Designing an antibody against a Corynebacterium exporter family protein

The target is a threonine/serine exporter family protein from Corynebacterium, possibly just one domain of it.

Target sequence: MADNHVEFAQEANTALRFGMLLLSAGASSYRVIRAVKRCARSLGFDKADALVGFNTISCTFHHGEEFRTVSPRW

The binder is an antibody Fv, starting from these heavy and light variable domains: VH: QVQLVQSGAEMKKPGASVKVSCKASGYTFTSRLMHWVRQAPGQGLEWMGWINRKSGKTNYAQKFQDWVTMTRDTSINTAYMELRLRSDDTAVYYCARLLLGEGGGIHIDWGQGTLVTVSS VL: DIQMTQSPSFLSASVGDRVTITCRASQGIELFLAWYQQKPGKAPKLLIYAASALSRGVPSRFGGSGSGTEFTLTISSLQPEDFATYYCQQFYGPPYTFGPGTKVEIK

Predicted starting complex, target first:
């Protein structure tokens, strides 16, 4: 129970790192959004909804009824 | 050190089932998924599926869909893979989980493997 | 299903050699490619994820590159402990298939 927030954050950061790698490689916003969603599925999230801005990705991740929005910048 | 410990080797006949256990200890920053991967003698690696250790949801490769059942017992931090055996299912069966770092780095923790031998 | 192939299947090399192993996917998998090392009787060990990111504790002589359908693993100066079988794996979509392996042996 107490570890859910840390595990959730680390899973989310992993998926976002994949998206950021694609952004830095020049991928379109569409490809980055797909990649974040795809990585989230491989980590066991039920759903991920991403938005790509100028130098940021905002993503909401779901594990059942739990969800968390993470928005790193670079 | 290996922090996933699997049950011992098994010898079975076609038509029997085997249930391989995978007990996790120690590390608190792992992904929810436990993966199962097998390797026939002298051959490559084959992904079988995963179980979400918290929800119990599963995802099986279609090849195994009617043959494998993955379960877990959260009270003893143990995942199980049960397979209805055919003659070509001789393999080492591994459990594996991702270990996740704070910066999104990835490492994989593997069980030691369980040899299941199917002979007539 | 996404089929993964590797070349060469077998490679004989000397300590100090530069070694390159290729993995190809039957469809585009973007950067969703991992590389593993496996020694006889042992579980695989993750070397590289996301096509080019080194896993924890992996020596810098290992490098990965590629995207889409073609990927390479490079060992810049082969060491005695690097004689093993190397597998790629896509994690673009389930089933998360592996390549057939490349065995690297001492010349």
């Amino acid at each position: 129970m107490a570890d859910n927030h840390v595990e959730f954050a680390q899973e989310a950061n992993t998926a976002l790192r994949f998206g950021m790698l694609l952004l830095s490689a020049g991928a379109s916003s569409y490809r980055v959004i797909r990649a974040v969603k795809r990585c989230a599925r491989s980590l066991g999230f039920d759903k991920a909804d991403a938005l790509v801005g100028f130098n940021t990705i905002s993503c909401t991740f779901h594990h059942g009824e739990e969800f968390r929005t993470v928005s790193p910048r670079w | 050190q290996v922090q996933l410990v699997q049950s011992g080797a098994e010898m079975k006949k076609p038509g029997a089932s085997v249930k391989v256990s995978c007990k996790a200890s120690g590390y608190t920053f792992t992904s929810r998924l436990m993966h199962w991967v097998r390797q026939a003698p002298g051959q490559g690696l084959e992904w079988m599926g995963w179980i979400n250790r918290k929800s119990g949801k599963t995802n099986y490769a279609q090849k195994f869909q009617d043959w494998v059942t993955m379960t877990r017992d959260t009270s003893i931090n143990t995942a199980y893979m049960e397979l209805r055996l055919r003659s070509d299912d001789t393999a080492v069966y591994y459990c594996a989980r991702l270990l996740l770092g704070e910066g999104g780095g990835i490492h994989i923790d593997w069980g030691q493997g369980t040899l299941v031998t199917v002979s007539s | 299903d996404i089929q993964m192939t590797q070349s060469p299947s077998f490679l004989s090399a000397s300590v100090g050699d530069r070694v390159t192993i290729t993995c190809r996917a039957s469809q585009g998998i973007e950067l969703f490619l991992a590389w593993y090392q496996q020694k006889p009787g042992k579980a695989p060990k993750l070397l590289i994820y996301a096509a080019s990111a080194l896993s924890r504790g992996v020596p810098s002589r290992f490098g990965g590159s590629g995207s889409g359908t073609e990927f390479t693993l490079t060992i810049s100066s082969l060491q005695p402990e690097d004689f093993a079988t190397y597998y790629c794996q896509q994690f673009y979509g389930p089933p998360y298939t592996f390549g057939p392996g490349t065995k690297v042996e001492i010349k």

The site is mostly helical, with an acidic patch around E7 and E11, a hydrophobic patch around F18 and L22, and a basic stretch from R31 to R41. Binder residues carry the prefix H: (heavy) or L: (light), target residues have none, and numbering is sequential along each chain. All structures and binding effects described here are predicted by computation, not measured. Each variant is made from, and compared with, the best design so far, called the working design.

1. What does H:R32->N do? This CDR-H1 arginine forms salt bridges with E11 and E66 and hydrogen-bonds to H63. Result: Predicted affinity decreases, and the starting design stays. The variant has no reliable pose, but short, neutral asparagine probably lacks both the reach and the charge to engage those glutamates.

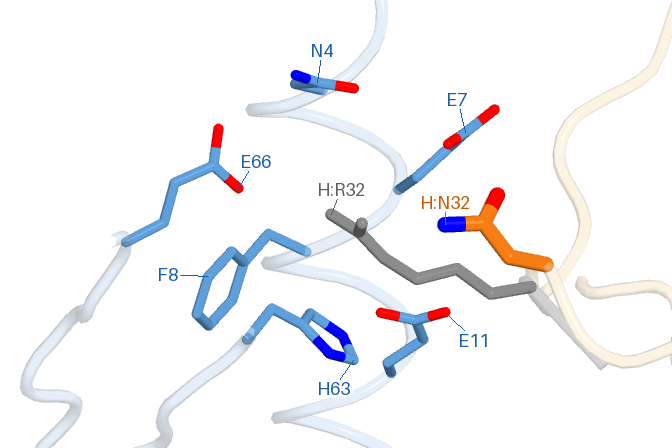
H:R32->N overlaid on the earlier pose near E11, H63 and E66, with the old side chain gray, the new one orange and target residues blue. These views use one predicted model apiece and draw its polar contacts as dashes; the text counts only contacts that most of the models share.

2. How does H:L100->G/H:G101->P fare in CDR-H3? The leucine rests against Q10 and E11, while the glycine only grazes Q10. Result: The variant comes out far behind in the prediction and is dropped. Its placement is uncertain. Losing the leucine's packing surface is a plausible cause, though the pair cannot be separated here.

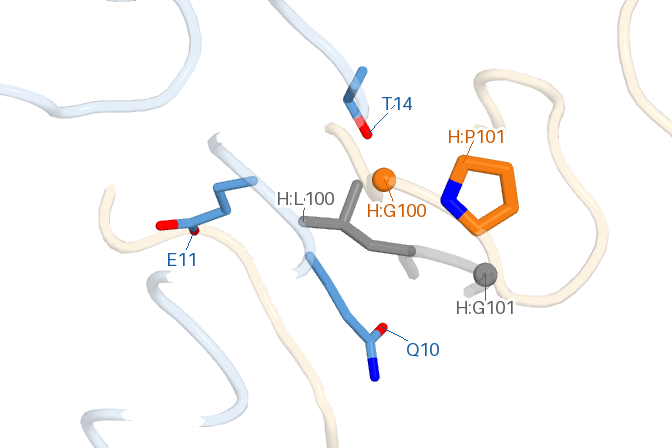
H:L100->G/H:G101->P with target Q10, E11 and T14.

3. What about L:F32->M/L:Y96->M? The CDR-L1 phenylalanine nestles among F18, A35, R38 and C39, and the CDR-L3 tyrosine lies against S42. Result: Predicted affinity decreases sharply, so neither is kept. No dependable pose emerges. Flexible methionines may be poor stand-ins for flat, rigid rings, but either substitution could be responsible.

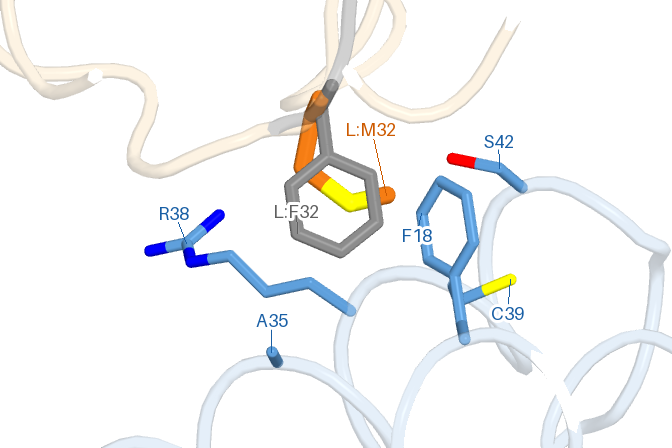
L:F32->M beside target F18, A35, R38, C39 and S42.

4. What is the effect of H:L98->F? This CDR-H3 leucine makes only faint contact with L43. Result: The variant is inferior by the score and is set aside. With no trustworthy pose, the contacts offer no explanation; the ring may simply crowd the base of the loop.

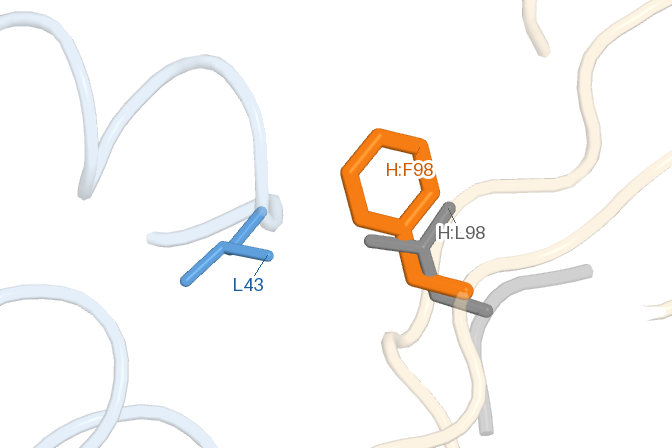
H:L98->F next to target L43.

5. What follows from H:G104->L/L:Y96->S? The CDR-H3 glycine skims N13, T14 and R17, and the tyrosine meets S42. Result: This pair falls far behind in the prediction and is discarded. The binder cannot be placed with confidence. Added bulk near the helix, loss of the tyrosine ring, or both could be the cause.

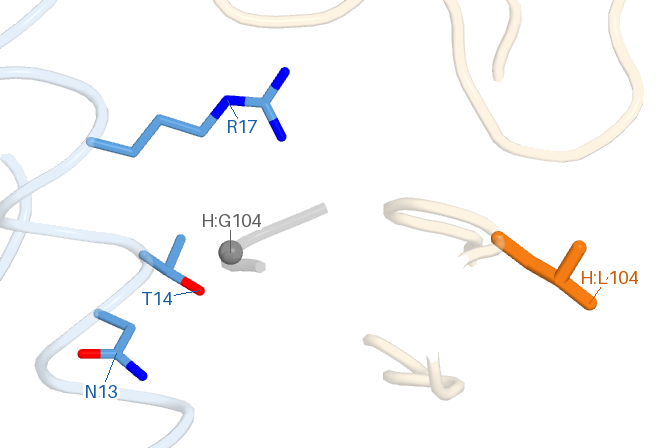
H:G104->L overlaid on the earlier pose, with target N13, T14 and R17.

6. How does H:K54->T compare? The CDR-H2 lysine hydrogen-bonds to N4 and forms a salt bridge with E7. Result: Predicted affinity decreases, and the lysine stays. Although the new pose is unresolved, threonine is uncharged and probably too short to replace these links to the acidic patch.

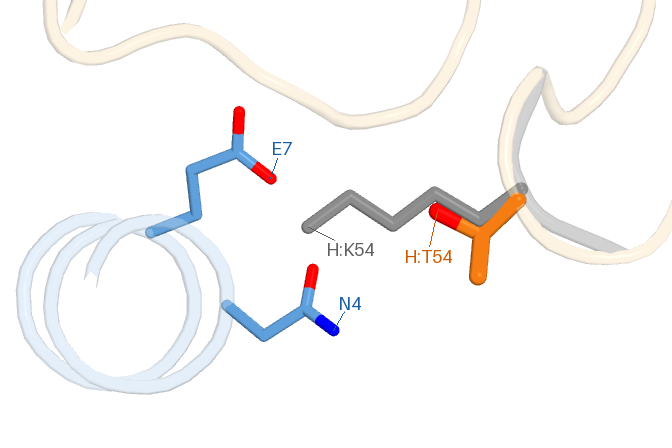
H:K54->T with target N4 and E7.

7. What happens with L:F32->R alone? The phenylalanine sits between F18 and the helix bearing A35, R38 and C39. Result: By the score this variant is greatly inferior, and it is not retained. It yields no credible pose. Arginine would put a positive charge in a largely hydrophobic spot beside R38, so the ring likely matters in its own right.

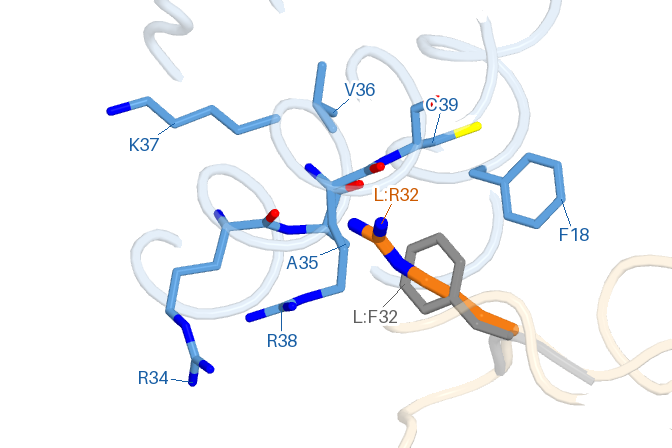
L:F32->R overlaid on the earlier pose, among target residues including F18, A35, R38 and C39.

8. What does H:F29->I/L:L31->I bring? In CDR-H1 the phenylalanine leans on V6 and Q10, and in CDR-L1 the leucine leans on L22. Result: Predicted affinity increases, and this becomes the working design. Both isoleucines keep the old contacts, while H:I29 adds E7 and L:I31 adds F18. Their branched shapes may fit the helical surface more closely, though neither can be credited alone.

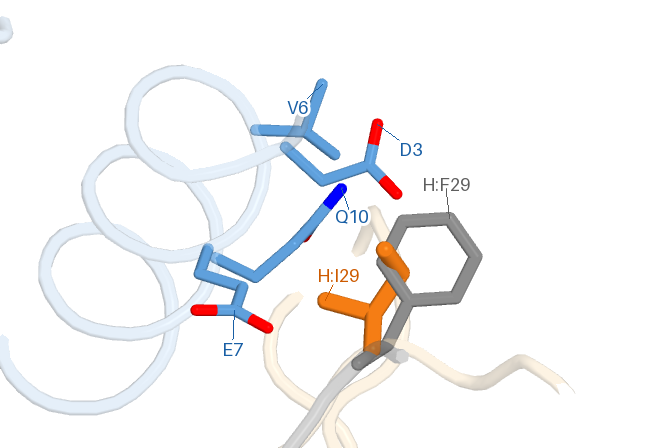
H:F29->I beside target D3, V6, E7 and Q10.

9. What comes of H:G101->R? The CDR-H3 glycine lies at the edge of Q10. Result: The variant comes out far behind in the prediction, leaving the working design unchanged. Arginine also just brushes Q10, so the contacts do not explain the drop. A long, charged side chain may suit this part of the loop poorly.

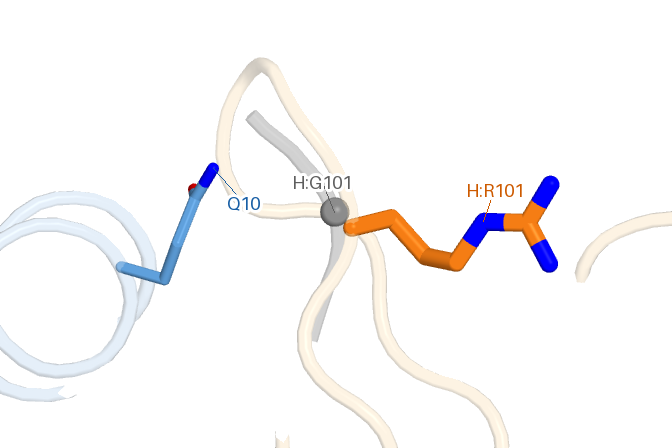
H:G101->R near target Q10.

10. And H:G103->R, further along that loop? This glycine has only glancing contact with R17. Result: Predicted affinity is essentially unchanged, and the substitution is not adopted. The arginine scarcely meets R17 either, which suggests that it points into solvent.

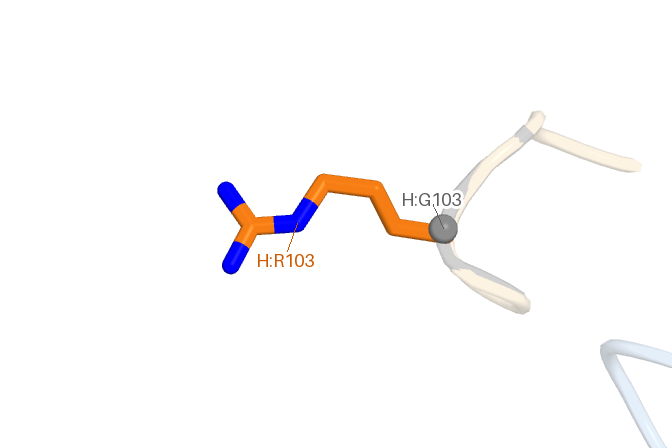
H:G103->R, with no target residue close enough to be drawn.

11. How does H:G101->P/L:G93->D perform? The heavy-chain glycine grazes Q10, and the CDR-L3 glycine has no stable target contact. Result: The variant is superior by the score, and both substitutions join the working design. L:D93 forms salt bridges with R38 and R41, and neighboring L:Y92 gains a backbone hydrogen bond to R41. Proline still only grazes Q10, though it may stiffen the loop. Charge pairing is the more visible explanation, but the effects are not separated.

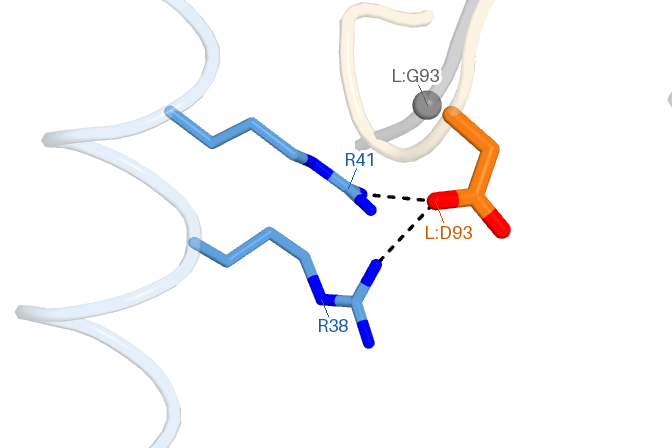
L:G93->D with target R38 and R41.

12. What does L:Y92->W change? This CDR-L3 tyrosine lies against R38 and hydrogen-bonds to it, while its backbone bonds to R38 and R41. Result: It comes out ahead in the prediction and is carried forward. Tryptophan gives up the side-chain hydrogen bond, keeps the backbone ones and packs against both R34 and R38. Nearby, L:E30 gains a salt bridge with R31, and L:I31 reaches L21. The broader ring probably covers the arginines better and helps seat CDR-L1.

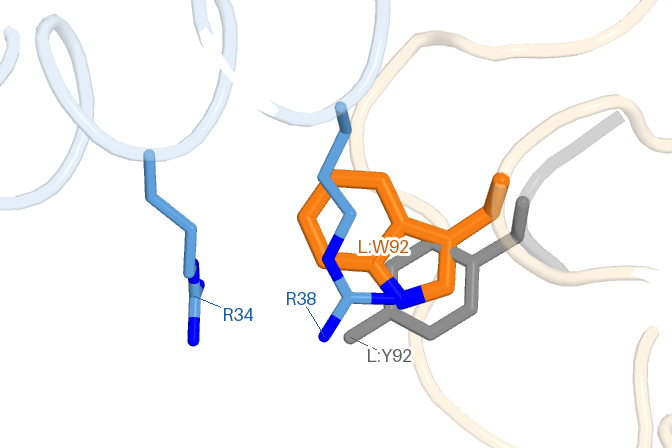
L:Y92->W beside target R34 and R38.

13. What is the outcome of H:T30->P/L:Y96->L? The CDR-H1 threonine lightly touches E7 and E11, and the tyrosine rests on S42. Result: There is a large decrease in predicted affinity, and both are rejected. The pose is too uncertain to interpret. Proline may distort the loop carrying H:R32, or leucine may fail to replace the ring.

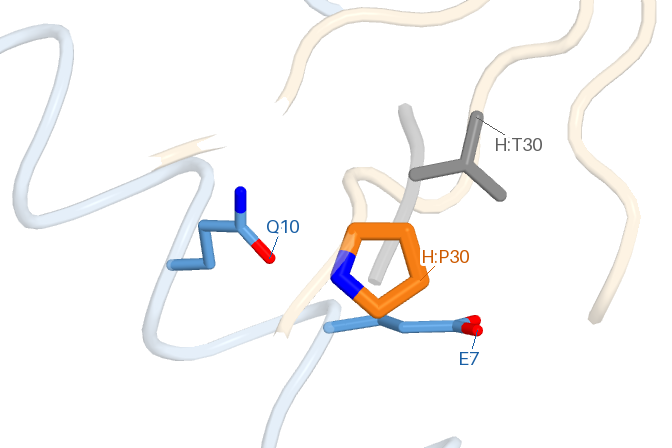
H:T30->P near target E7 and Q10.

14. Does H:Y27->P make a difference? This CDR-H1 tyrosine is only marginally in touch with D3 and E7. Result: The two designs are about level by the score, so the tyrosine remains. Proline makes no lasting target contact, suggesting that this position contributes little to the interface.

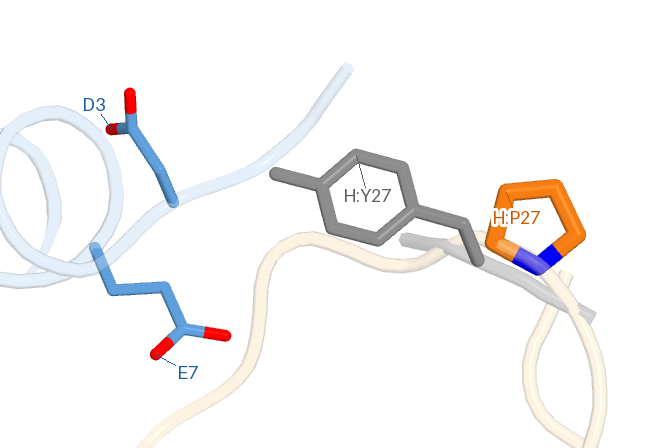
H:Y27->P with target D3 and E7.

15. What happens on making L:D93->M? The aspartate pairs with R38 and R41. Result: Predicted affinity decreases, and aspartate is retained. Methionine merely brushes R38. The salt bridges vanish, along with the L:W92 backbone bond to R41, the L:E30 bridge to R31 and the L:I31 contact with L21. This single substitution supports the idea that aspartate helps anchor the surrounding light-chain contacts.

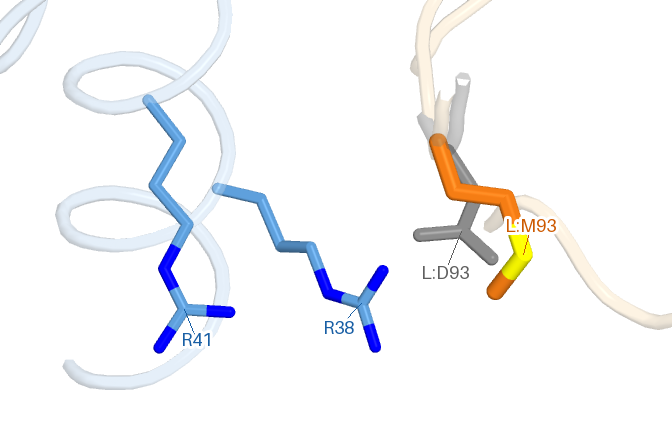
L:D93->M beside target R38 and R41.

16. Where does L:D93->E/L:Y96->W land? The aspartate bridges R38 and R41, and the tyrosine contacts S42. Result: It lands behind the working design in the prediction and is not kept. Tryptophan still meets S42, but glutamate pairs only with R38; L:W92 loses its bond to R41, and L:I31 loses L21. Side-chain length may matter as well as charge, although the larger ring could share the blame.

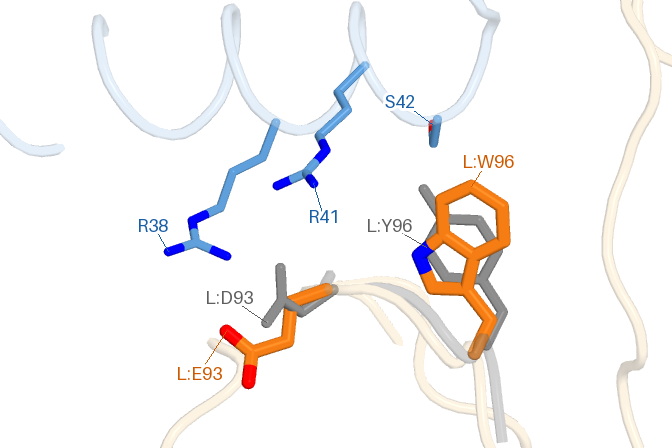
L:D93->E/L:Y96->W with target R38, R41 and S42.

17. What about H:L100->I/L:Y96->T? The leucine lies along Q10 and E11, with a backbone hydrogen bond to Q10, and the tyrosine sits against S42. Result: The variant is markedly inferior by the score, and the working design stands. No reliable pose is found. Branching next to the backbone may disturb CDR-H3, or threonine may leave a gap; their shares are unknown.

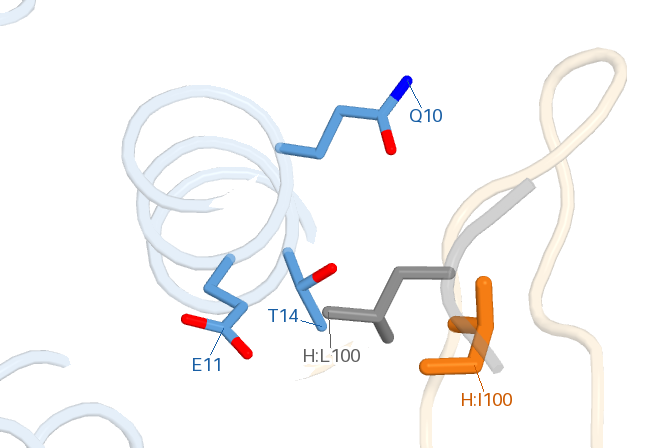
H:L100->I near target Q10, E11 and T14.

The best design overall is variant 12, which carries H:F29->I/H:G101->P/L:L31->I/L:Y92->W/L:G93->D. Its predicted affinity is far above that of the starting design, and its interface is modelled with confidence.

Final sequences: VH: QVQLVQSGAEMKKPGASVKVSCKASGYTITSRLMHWVRQAPGQGLEWMGWINRKSGKTNYAQKFQDWVTMTRDTSINTAYMELRLRSDDTAVYYCARLLLPEGGGIHIDWGQGTLVTVSS VL: DIQMTQSPSFLSASVGDRVTITCRASQGIEIFLAWYQQKPGKAPKLLIYAASALSRGVPSRFGGSGSGTEFTLTISSLQPEDFATYYCQQFWDPPYTFGPGTKVEIK

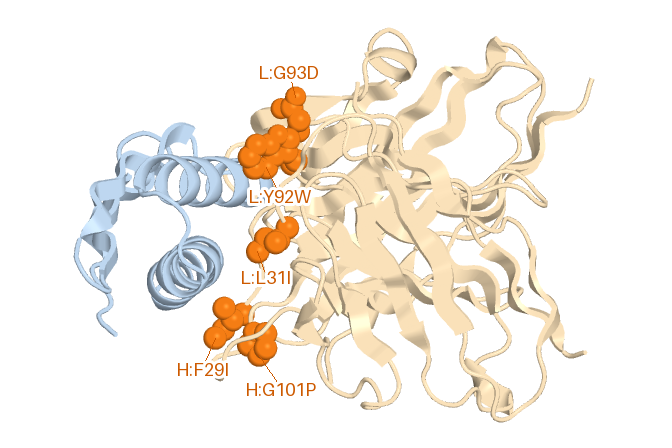
The final complex, with the target pale blue, the binder pale orange and side chains that differ from the start as orange spheres.

What does this target want from a binder? The predictions favor opposite charges on its two charged patches. On the acidic side, long basic residues fit: H:R32 at E11 and H:K54 at E7, with the untested H:K57 at D46. On the basic side, they favor a short acid at L:93 for R38 and R41 and a broad aromatic ring at L:92 against R34 and R38, while L:E30 pairs with R31 and R34.

The hydrophobic patch around F18 is covered by L:F32, L:I31, L:F91 and H:I106, and elsewhere H:I29 meets V6 and H:L100 lies along Q10 and E11. The predictions favor keeping these side chains nonpolar. They also favor retaining H:L100 and L:Y96, with the caveat that every unfavorable replacement of either came with another substitution.

The changes to avoid, by these predictions, are short neutral residues at H:32 or H:54, arginine at L:32 or H:101, phenylalanine at H:98 and loss of the acid at L:93. The peripheral positions H:27 and H:103 tolerate the substitutions tried but offer no predicted gain.